User: The target is a Mor transcription activator domain-containing protein from an unclassified Dysgonomonas, possibly just one domain of it. Its site is a mostly helical surface mixing nonpolar and charged side chains.

Target sequence: MKVFEALTFARPLVESILQAGANPKDVQYLEMYSEYLRLEGEGHKKVYIAAVLSDEYDITERTFYDIIKRLGRDLN

Starting minibinder: SKEGLKEILKPLSEMIDALQQFKERKKKRIKEYAKDPNGKEKIKKAKKQIETAEAKMDFLSDLYKEVKKELNQ

Predicted complex (target, then binder):
């Protein structure tokens, strides 16, 4: 599949993601979100996870929770 | 349509800029970890995070070029 075809097919999806409040800058935190899900699935408490990951990614804990909330939103 | 394609360029540019800044922050962290006797594992992880960011930037830059190419036809 050509890149142009992928963009044309995915355009309504991209617009829906942006309208749902997705932030393009969150692309730098995708791995952080995956680590959050893994640590949560292992039974670690959210306070511990937030402290560890916010320090690793150079953000505040408040910013960590905001990013997790944005990346975890359901698409319609 | 070409109108929809134009609207994608700004988010793509913002993604690329954010990944570049992320790389710069990780490079600074690596220098800090080098001062820590137990920092070797953190350096290894940070280097992998930089490589992942570079792969994302390459992909997004290729998409940006393709969108520009289509807009100029």
């Amino acid at each position: 599949m050509k890149v142009f075809e992928a963009l044309t097919f995915a355009r309504p999806l991209v617009e829906s993601i942006l309208q749902a409040g997705a932030n393009p800058k969150d692309v730098q935190y995708l791995e952080m979100y995956s680590e959050y899900l893994r640590l949560e699935g292992e039974g670690h408490k959210k306070v511990y996870i937030a402290a560890v990951l916010s320090d690793e990614y150079d953000i505040t804990e408040r910013t960590f929770y905001d990013i997790i909330k944005r990346l975890g939103r359901d698409l319609n | 349509s070409k109108e929809g394609l134009k609207e994608i360029l700004k988010p793509l540019s913002e993604m690329i800029d954010a990944l570049q800044q992320f790389k710069e922050r990780k490079k600074k962290r690596i220098k800090e970890y080098a001062k820590d006797p137990n920092g070797k594992e953190k350096i290894k992880k940070a280097k992998k995070q930089i490589e992942t960011a570079e792969a994302k930037m390459d992909f997004l830059s290729d998409l940006y070029k393709e969108v520009k190419k289509e807009l100029n036809q």

How do they meet?

Advisor: The binder's first helix runs across target Pro24, Val27 and Gln28 toward the acidic Asp55, Glu56 and Asp58. Its second returns past target Glu35 and Glu31 to Val3 and Leu7. All structures and outcomes here are computed predictions, not laboratory measurements. Each variant is made from the running best and compared with it, and only improvements carry forward.

User: What do E3Q and G4M do?

Advisor: They are predicted to be harmless but no help, so neither is kept. Binder position 3 has no stable contact either way. Met4 rests against target Arg11 and Glu15, where glycine only grazes Arg11, yet the added contact brings no clear benefit.

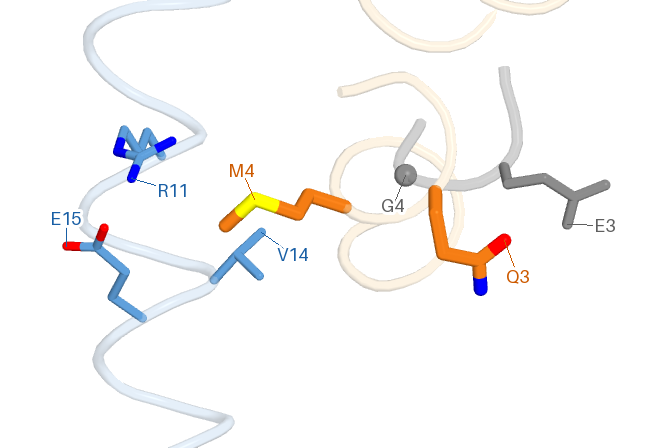
G4M and E3Q near target Arg11, Val14 and Glu15, with old side chains gray, new ones orange and target residues blue. Each close-up shows one of several predicted models, with close polar atoms joined by dashes; the text follows the consensus of the predictions, so the two can differ.

User: And M15F with K45H?

Advisor: Predicted binding is much weaker, with no reliable placement of the binder. Its Met15 normally sits against target Pro24 and Val27, while its Lys45 forms salt bridges with target Glu35 and Glu56. A rigid ring may fit poorly, and mostly neutral histidine may not sustain those bridges.

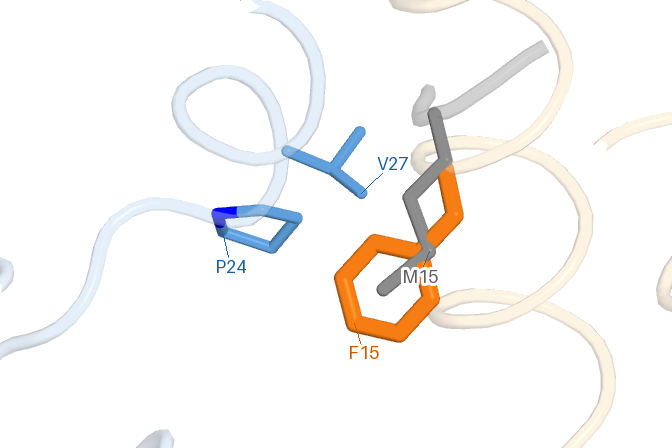
M15F beside target Pro24 and Val27.

User: What about K56R and V67T?

Advisor: Computed binding goes up, making this the running best. On the second helix, Arg56 keeps lysine's salt bridge to target Glu31 and trades a backbone hydrogen bond to Val27 for packing against Leu30. Binder position 67 moves from target Leu7 to Arg11, which threonine, with both a methyl and a hydroxyl, can lean on and hydrogen-bond. Binder Ile8 and Phe59 also gain contacts. Either substitution could be responsible.

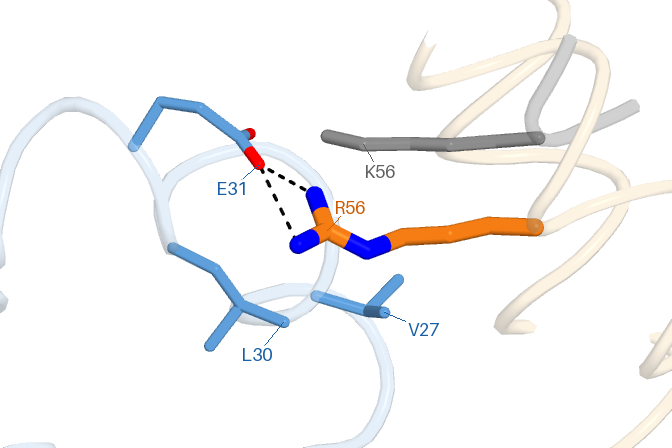
K56R with target Val27, Leu30 and Glu31.

User: How do L12A and K26L fare?

Advisor: They bring a large predicted loss. Binder Ala12 gives up a faint contact with target Val14, and Leu26 cannot make lysine's hydrogen bond to the target's Glu56 backbone. Binder Gln49 also loses its bond to Glu56, suggesting a loosened polar network.

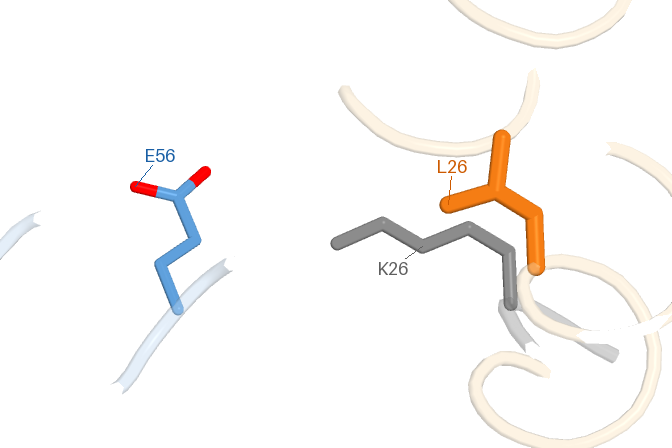
K26L beside target Glu56.

User: What happens with E14Q, A18V, K45E and Q49L?

Advisor: Computed binding goes down sharply. Binder position 14 stays peripheral, and Val18 adds contact with target Gln28. However, Glu45 replaces salt bridges with a negative charge near target Glu56, and Leu49 exchanges hydrogen bonds to target Glu56 and Tyr57 for packing on Glu31. Repulsion and lost bonds plausibly outweigh the new packing.

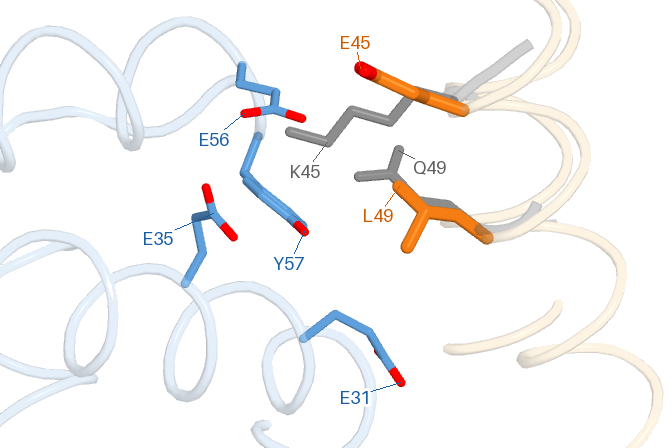
Q49L and K45E among target Glu31, Glu35, Glu56 and Tyr57.

User: And K26V, R56Q, F59Y and E66M?

Advisor: This variant is far less likely to bind, by the model. Val26 loses the bond to target Glu56, Gln56 the bridge to target Glu31, and Tyr59 the packing on target Met1 and Ala10. Nonpolar Met66 reaches target Leu7 as well as Val3, apparently too little compensation.

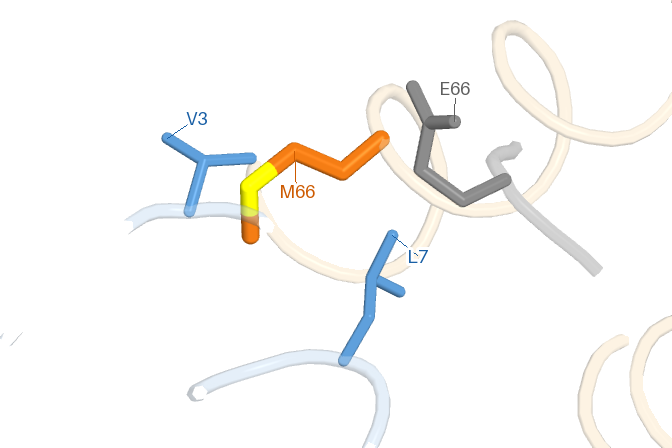
E66M with target Val3 and Leu7.

User: What of L5P, A18F, F22T and R25V?

Advisor: They are predicted to be very harmful, leaving the pose uncertain. In the running best, binder Leu5 meets target Arg11, Ala18 meets target Lys25, and Phe22 and Arg25 both engage target Gln28. Proline may distort the first helix, while the other changes may crowd or strip its binding face.

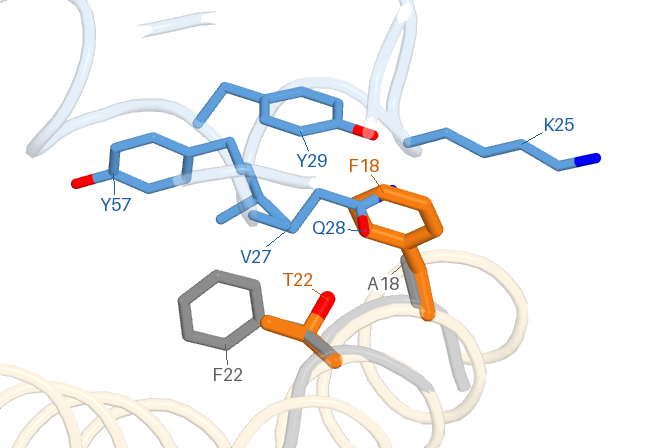
A18F and F22T, overlaid on the earlier design's pose, with target Lys25, Val27, Gln28, Tyr29 and Tyr57.

User: How about P11A, R29Q, K45L and R56N?

Advisor: The predicted loss is large, and no dependable complex emerges. Binder Pro11 ordinarily lies against target Leu18 and Pro24, while binder Arg29, Lys45 and Arg56 all pair with target carboxylates. Removing those positive charges from an acidic interface is a plausible cause.

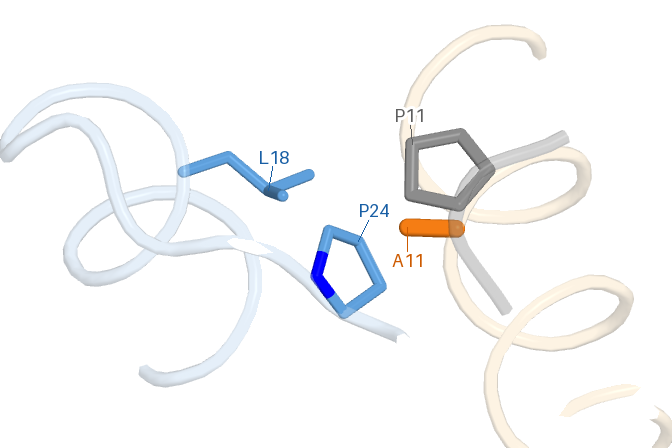
P11A beside target Leu18 and Pro24.

User: What follows from P11V, F22L, R56L and L63E?

Advisor: Predicted binding is far weaker. Binder Val11 and Leu22 still pack against the target, but Leu56 cannot pair with target Glu31. Binder Glu63 loses leucine's contact with target Arg11 and forms no salt bridge, despite their opposite charges.

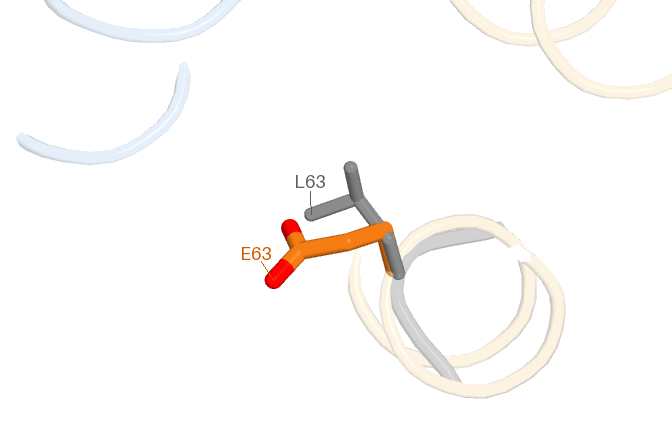
L63E, with the old binder overlaid on the new pose and no target residue near enough to draw.

User: And F22S with R29N?

Advisor: Computed binding drops steeply. Binder Phe22 covers target Gln28 and Tyr57, whereas serine only brushes Gln28. Binder Arg29 bridges to target Asp55 and Asp58, whereas asparagine just skims Glu56. Both replacements seem too short, and asparagine also lacks the charge.

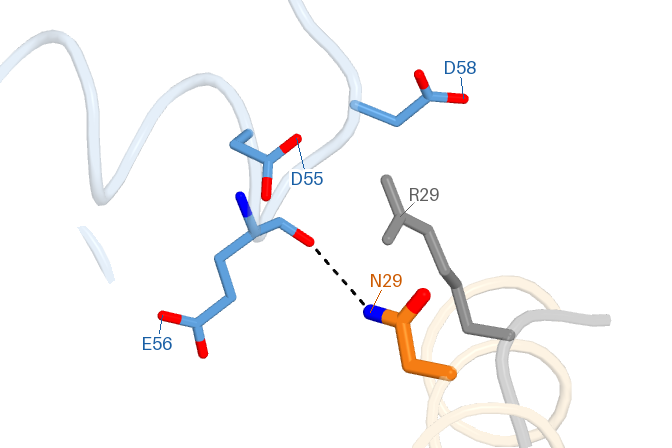
R29N with target Asp55, Glu56 and Asp58.

User: What do L12I, L19V, Q49R and E66D give?

Advisor: A large predicted loss. New salt bridges join binder Arg49 to target Glu56 and binder Asp66 to target Arg11. But Ile12 has no stable contact, the shorter Val19 gives up packing on target Val27 and Gln28, and binder Lys45 loses target Glu35. The added charge pairs apparently cannot offset this.

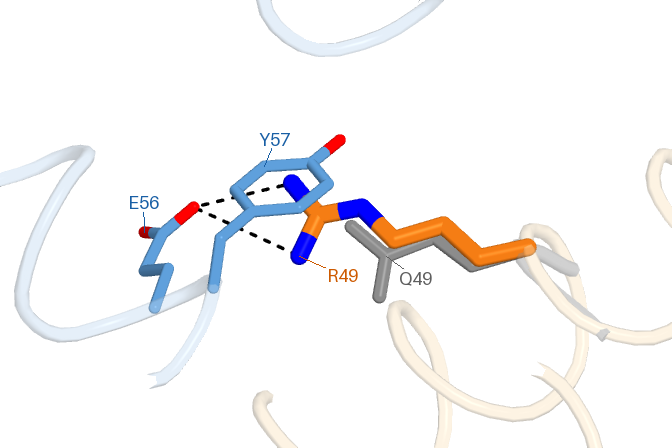
Q49R beside target Glu56 and Tyr57.

User: How does A18V with K26D do?

Advisor: By the model, it is much less likely to bind, and its placement is unresolved. Aspartate puts negative charge where binder Lys26 bonds to the target's Glu56 backbone, which may repel the acidic patch. Valine adds bulk near target Lys25, but its share is unknown.

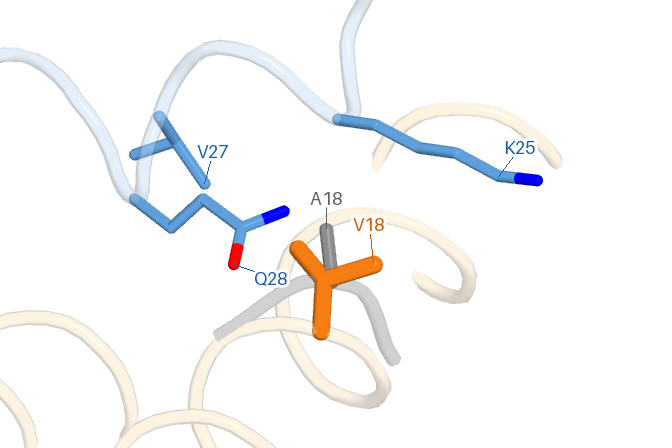
A18V with target Lys25, Val27 and Gln28.

User: And K26H with L63E?

Advisor: The pair is predicted to be strongly harmful. His26 hardly reaches target Glu56, losing the backbone bond, and Glu63 only grazes target Arg11, where leucine packs. Binder Lys45 loses its salt bridges too, so both ends of the interface appear affected.

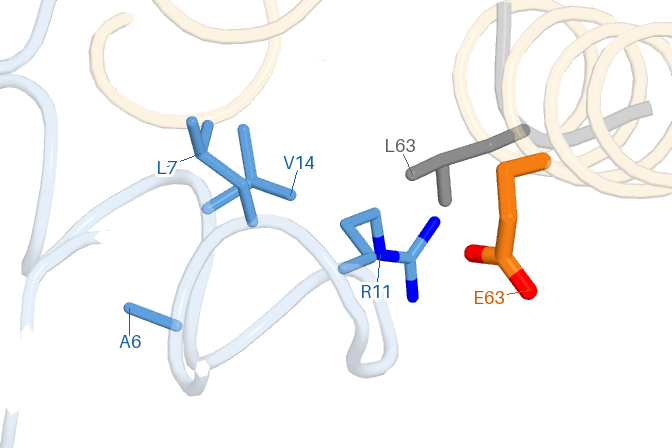
L63E among target Ala6, Leu7, Arg11 and Val14.

User: What about P11A, M57R, D62L and L71Y?

Advisor: This is a predicted gain, and all four join the running best. Binder Ala11 touches target Leu18 and Pro24 just as proline does, and the other three make no lasting target contact, so contacts do not explain the result. Alanine may favor a regular first helix, but its effect is not isolated.

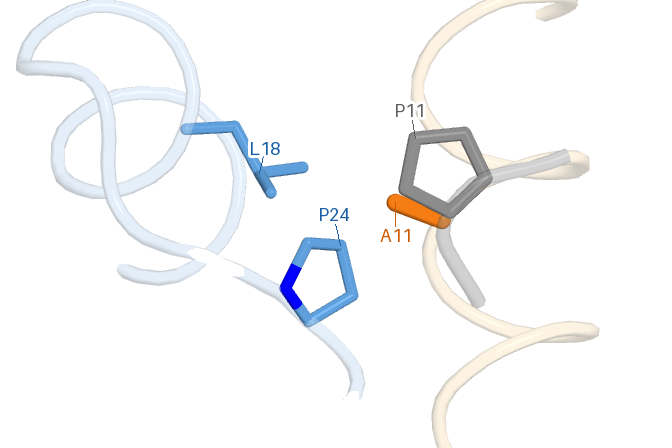
P11A with target Leu18 and Pro24.

User: How do F59W and E70Q compare?

Advisor: Predicted binding is weaker. The larger Trp59 keeps target Ala10 but shifts from Met1 to Ala6, which binder Leu63 stops touching. Neutral Gln70 turns a salt bridge with target Arg11 into a hydrogen bond. Either change could matter.

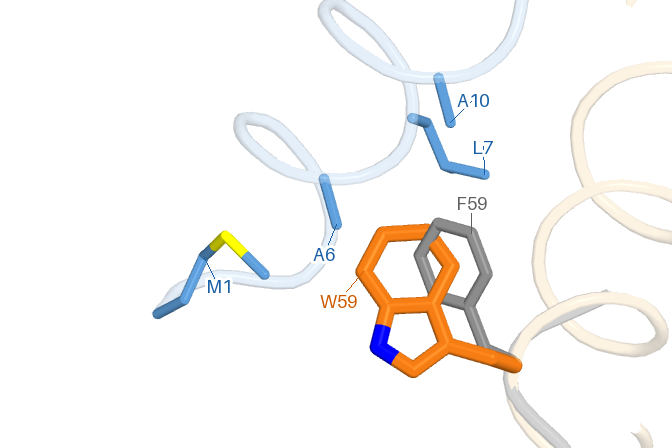
F59W among target Met1, Ala6, Leu7 and Ala10.

User: And M15I, K45E, L63F and E66F?

Advisor: Computed binding falls a long way, with no trustworthy pose. Glu45 again reverses a charge facing target acids. Branched Ile15 may suit target Pro24 and Val27 poorly, and the new rings may crowd the target helix spanning Val3 to Arg11, where binder Leu63 and Glu66 normally rest.

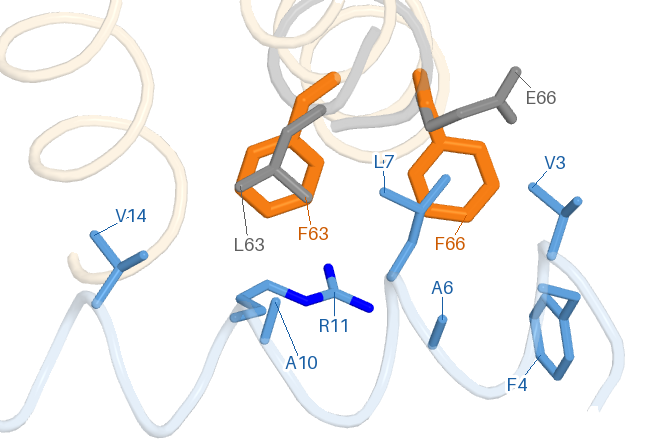
L63F and E66F with target Val3, Phe4, Ala6, Leu7, Ala10, Arg11 and Val14.

User: What comes of I8V, L19K, R25L and R29L?

Advisor: A heavy predicted loss, with no settled arrangement. Val8 shortens a side chain lying on target Arg11 and Glu15, and Lys19 brings charge to the packing site at target Val27. The leucines cannot reproduce the arginines' polar bonds to target Gln28, Asp55 and Asp58.

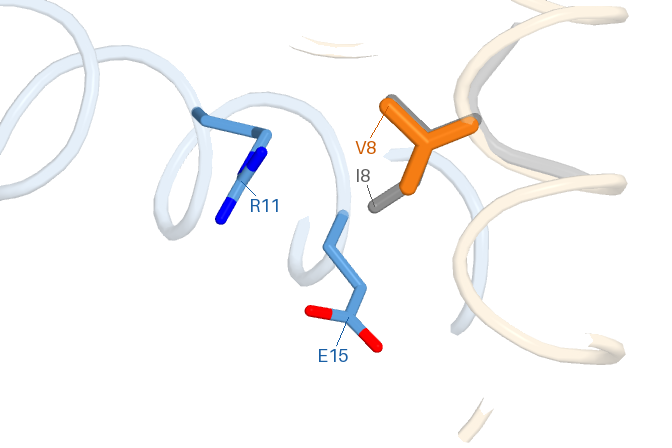
I8V, overlaid on the earlier design's pose, with target Arg11 and Glu15.

User: What about L19Y, R56P, F59Y and L60Y?

Advisor: Together they are predicted to be very harmful. Pro56 loses arginine's contacts with target Val27, Leu30 and Glu31, and may kink the second helix. Tyr19 lets go of target Gln28, Tyr59 of target Met1, and Tyr60 of a marginal contact with target Val27.

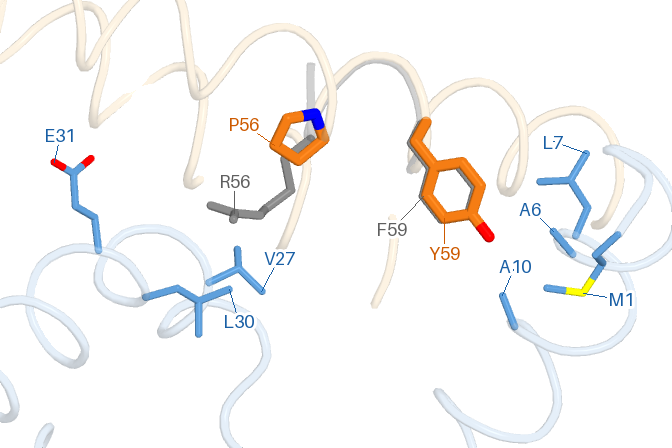
F59Y and R56P with target Met1, Ala6, Leu7, Ala10, Val27, Leu30 and Glu31.

User: And R56Q with E66P?

Advisor: Predicted binding is much weaker. Gln56 loses the bridge to target Glu31 and only brushes Val27 and Leu30. Pro66 no longer packs against target Val3 and Leu7, and may disturb its own helix because it lacks a backbone hydrogen-bond donor.

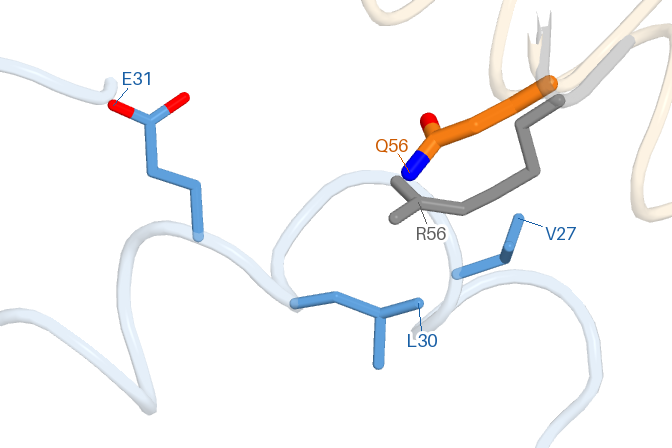
R56Q beside target Val27, Leu30 and Glu31.

User: Which design is best overall?

Advisor: The one carrying K56R, V67T, P11A, M57R, D62L and L71Y. Its predicted binding is far stronger than the starting design's, and its interface is modelled with confidence.

Final sequence: SKEGLKEILKALSEMIDALQQFKERKKKRIKEYAKDPNGKEKIKKAKKQIETAEARRDFLSLLYKETKKEYNQ

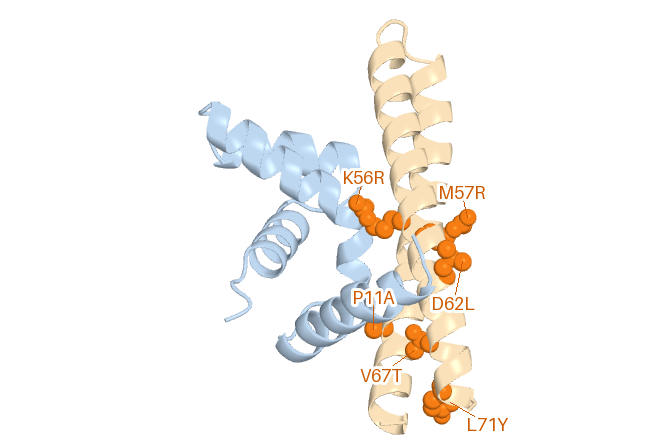
The whole final complex, target pale blue and binder pale orange, with side chains that differ from the start as orange spheres.

User: So what does this target want from a binder?

Advisor: Substitutions always come in groups here, so individual preferences are inferences. The predictions favor long, positive side chains facing the target's acids: binder Arg29 at target Asp55 and Asp58, Lys45 at target Glu35 and Glu56, and Arg56 at target Glu31. Binder Lys26 and Gln49 add hydrogen bonds around target Glu56.

Along target Pro24, Val27, Gln28 and Tyr57, they favor sizeable nonpolar side chains, as in binder Met15, Leu19 and Phe22. The target's first helix suits nonpolar binder Phe59 and Leu63, with a hydroxyl at binder position 67 and a carboxylate at 70 for target Arg11.

The predictions disfavor neutralizing or reversing those positive charges, shrinking the central packing residues, placing glutamate at binder position 63, and introducing proline into the helices. New contacts tend not to pay when established ones are lost.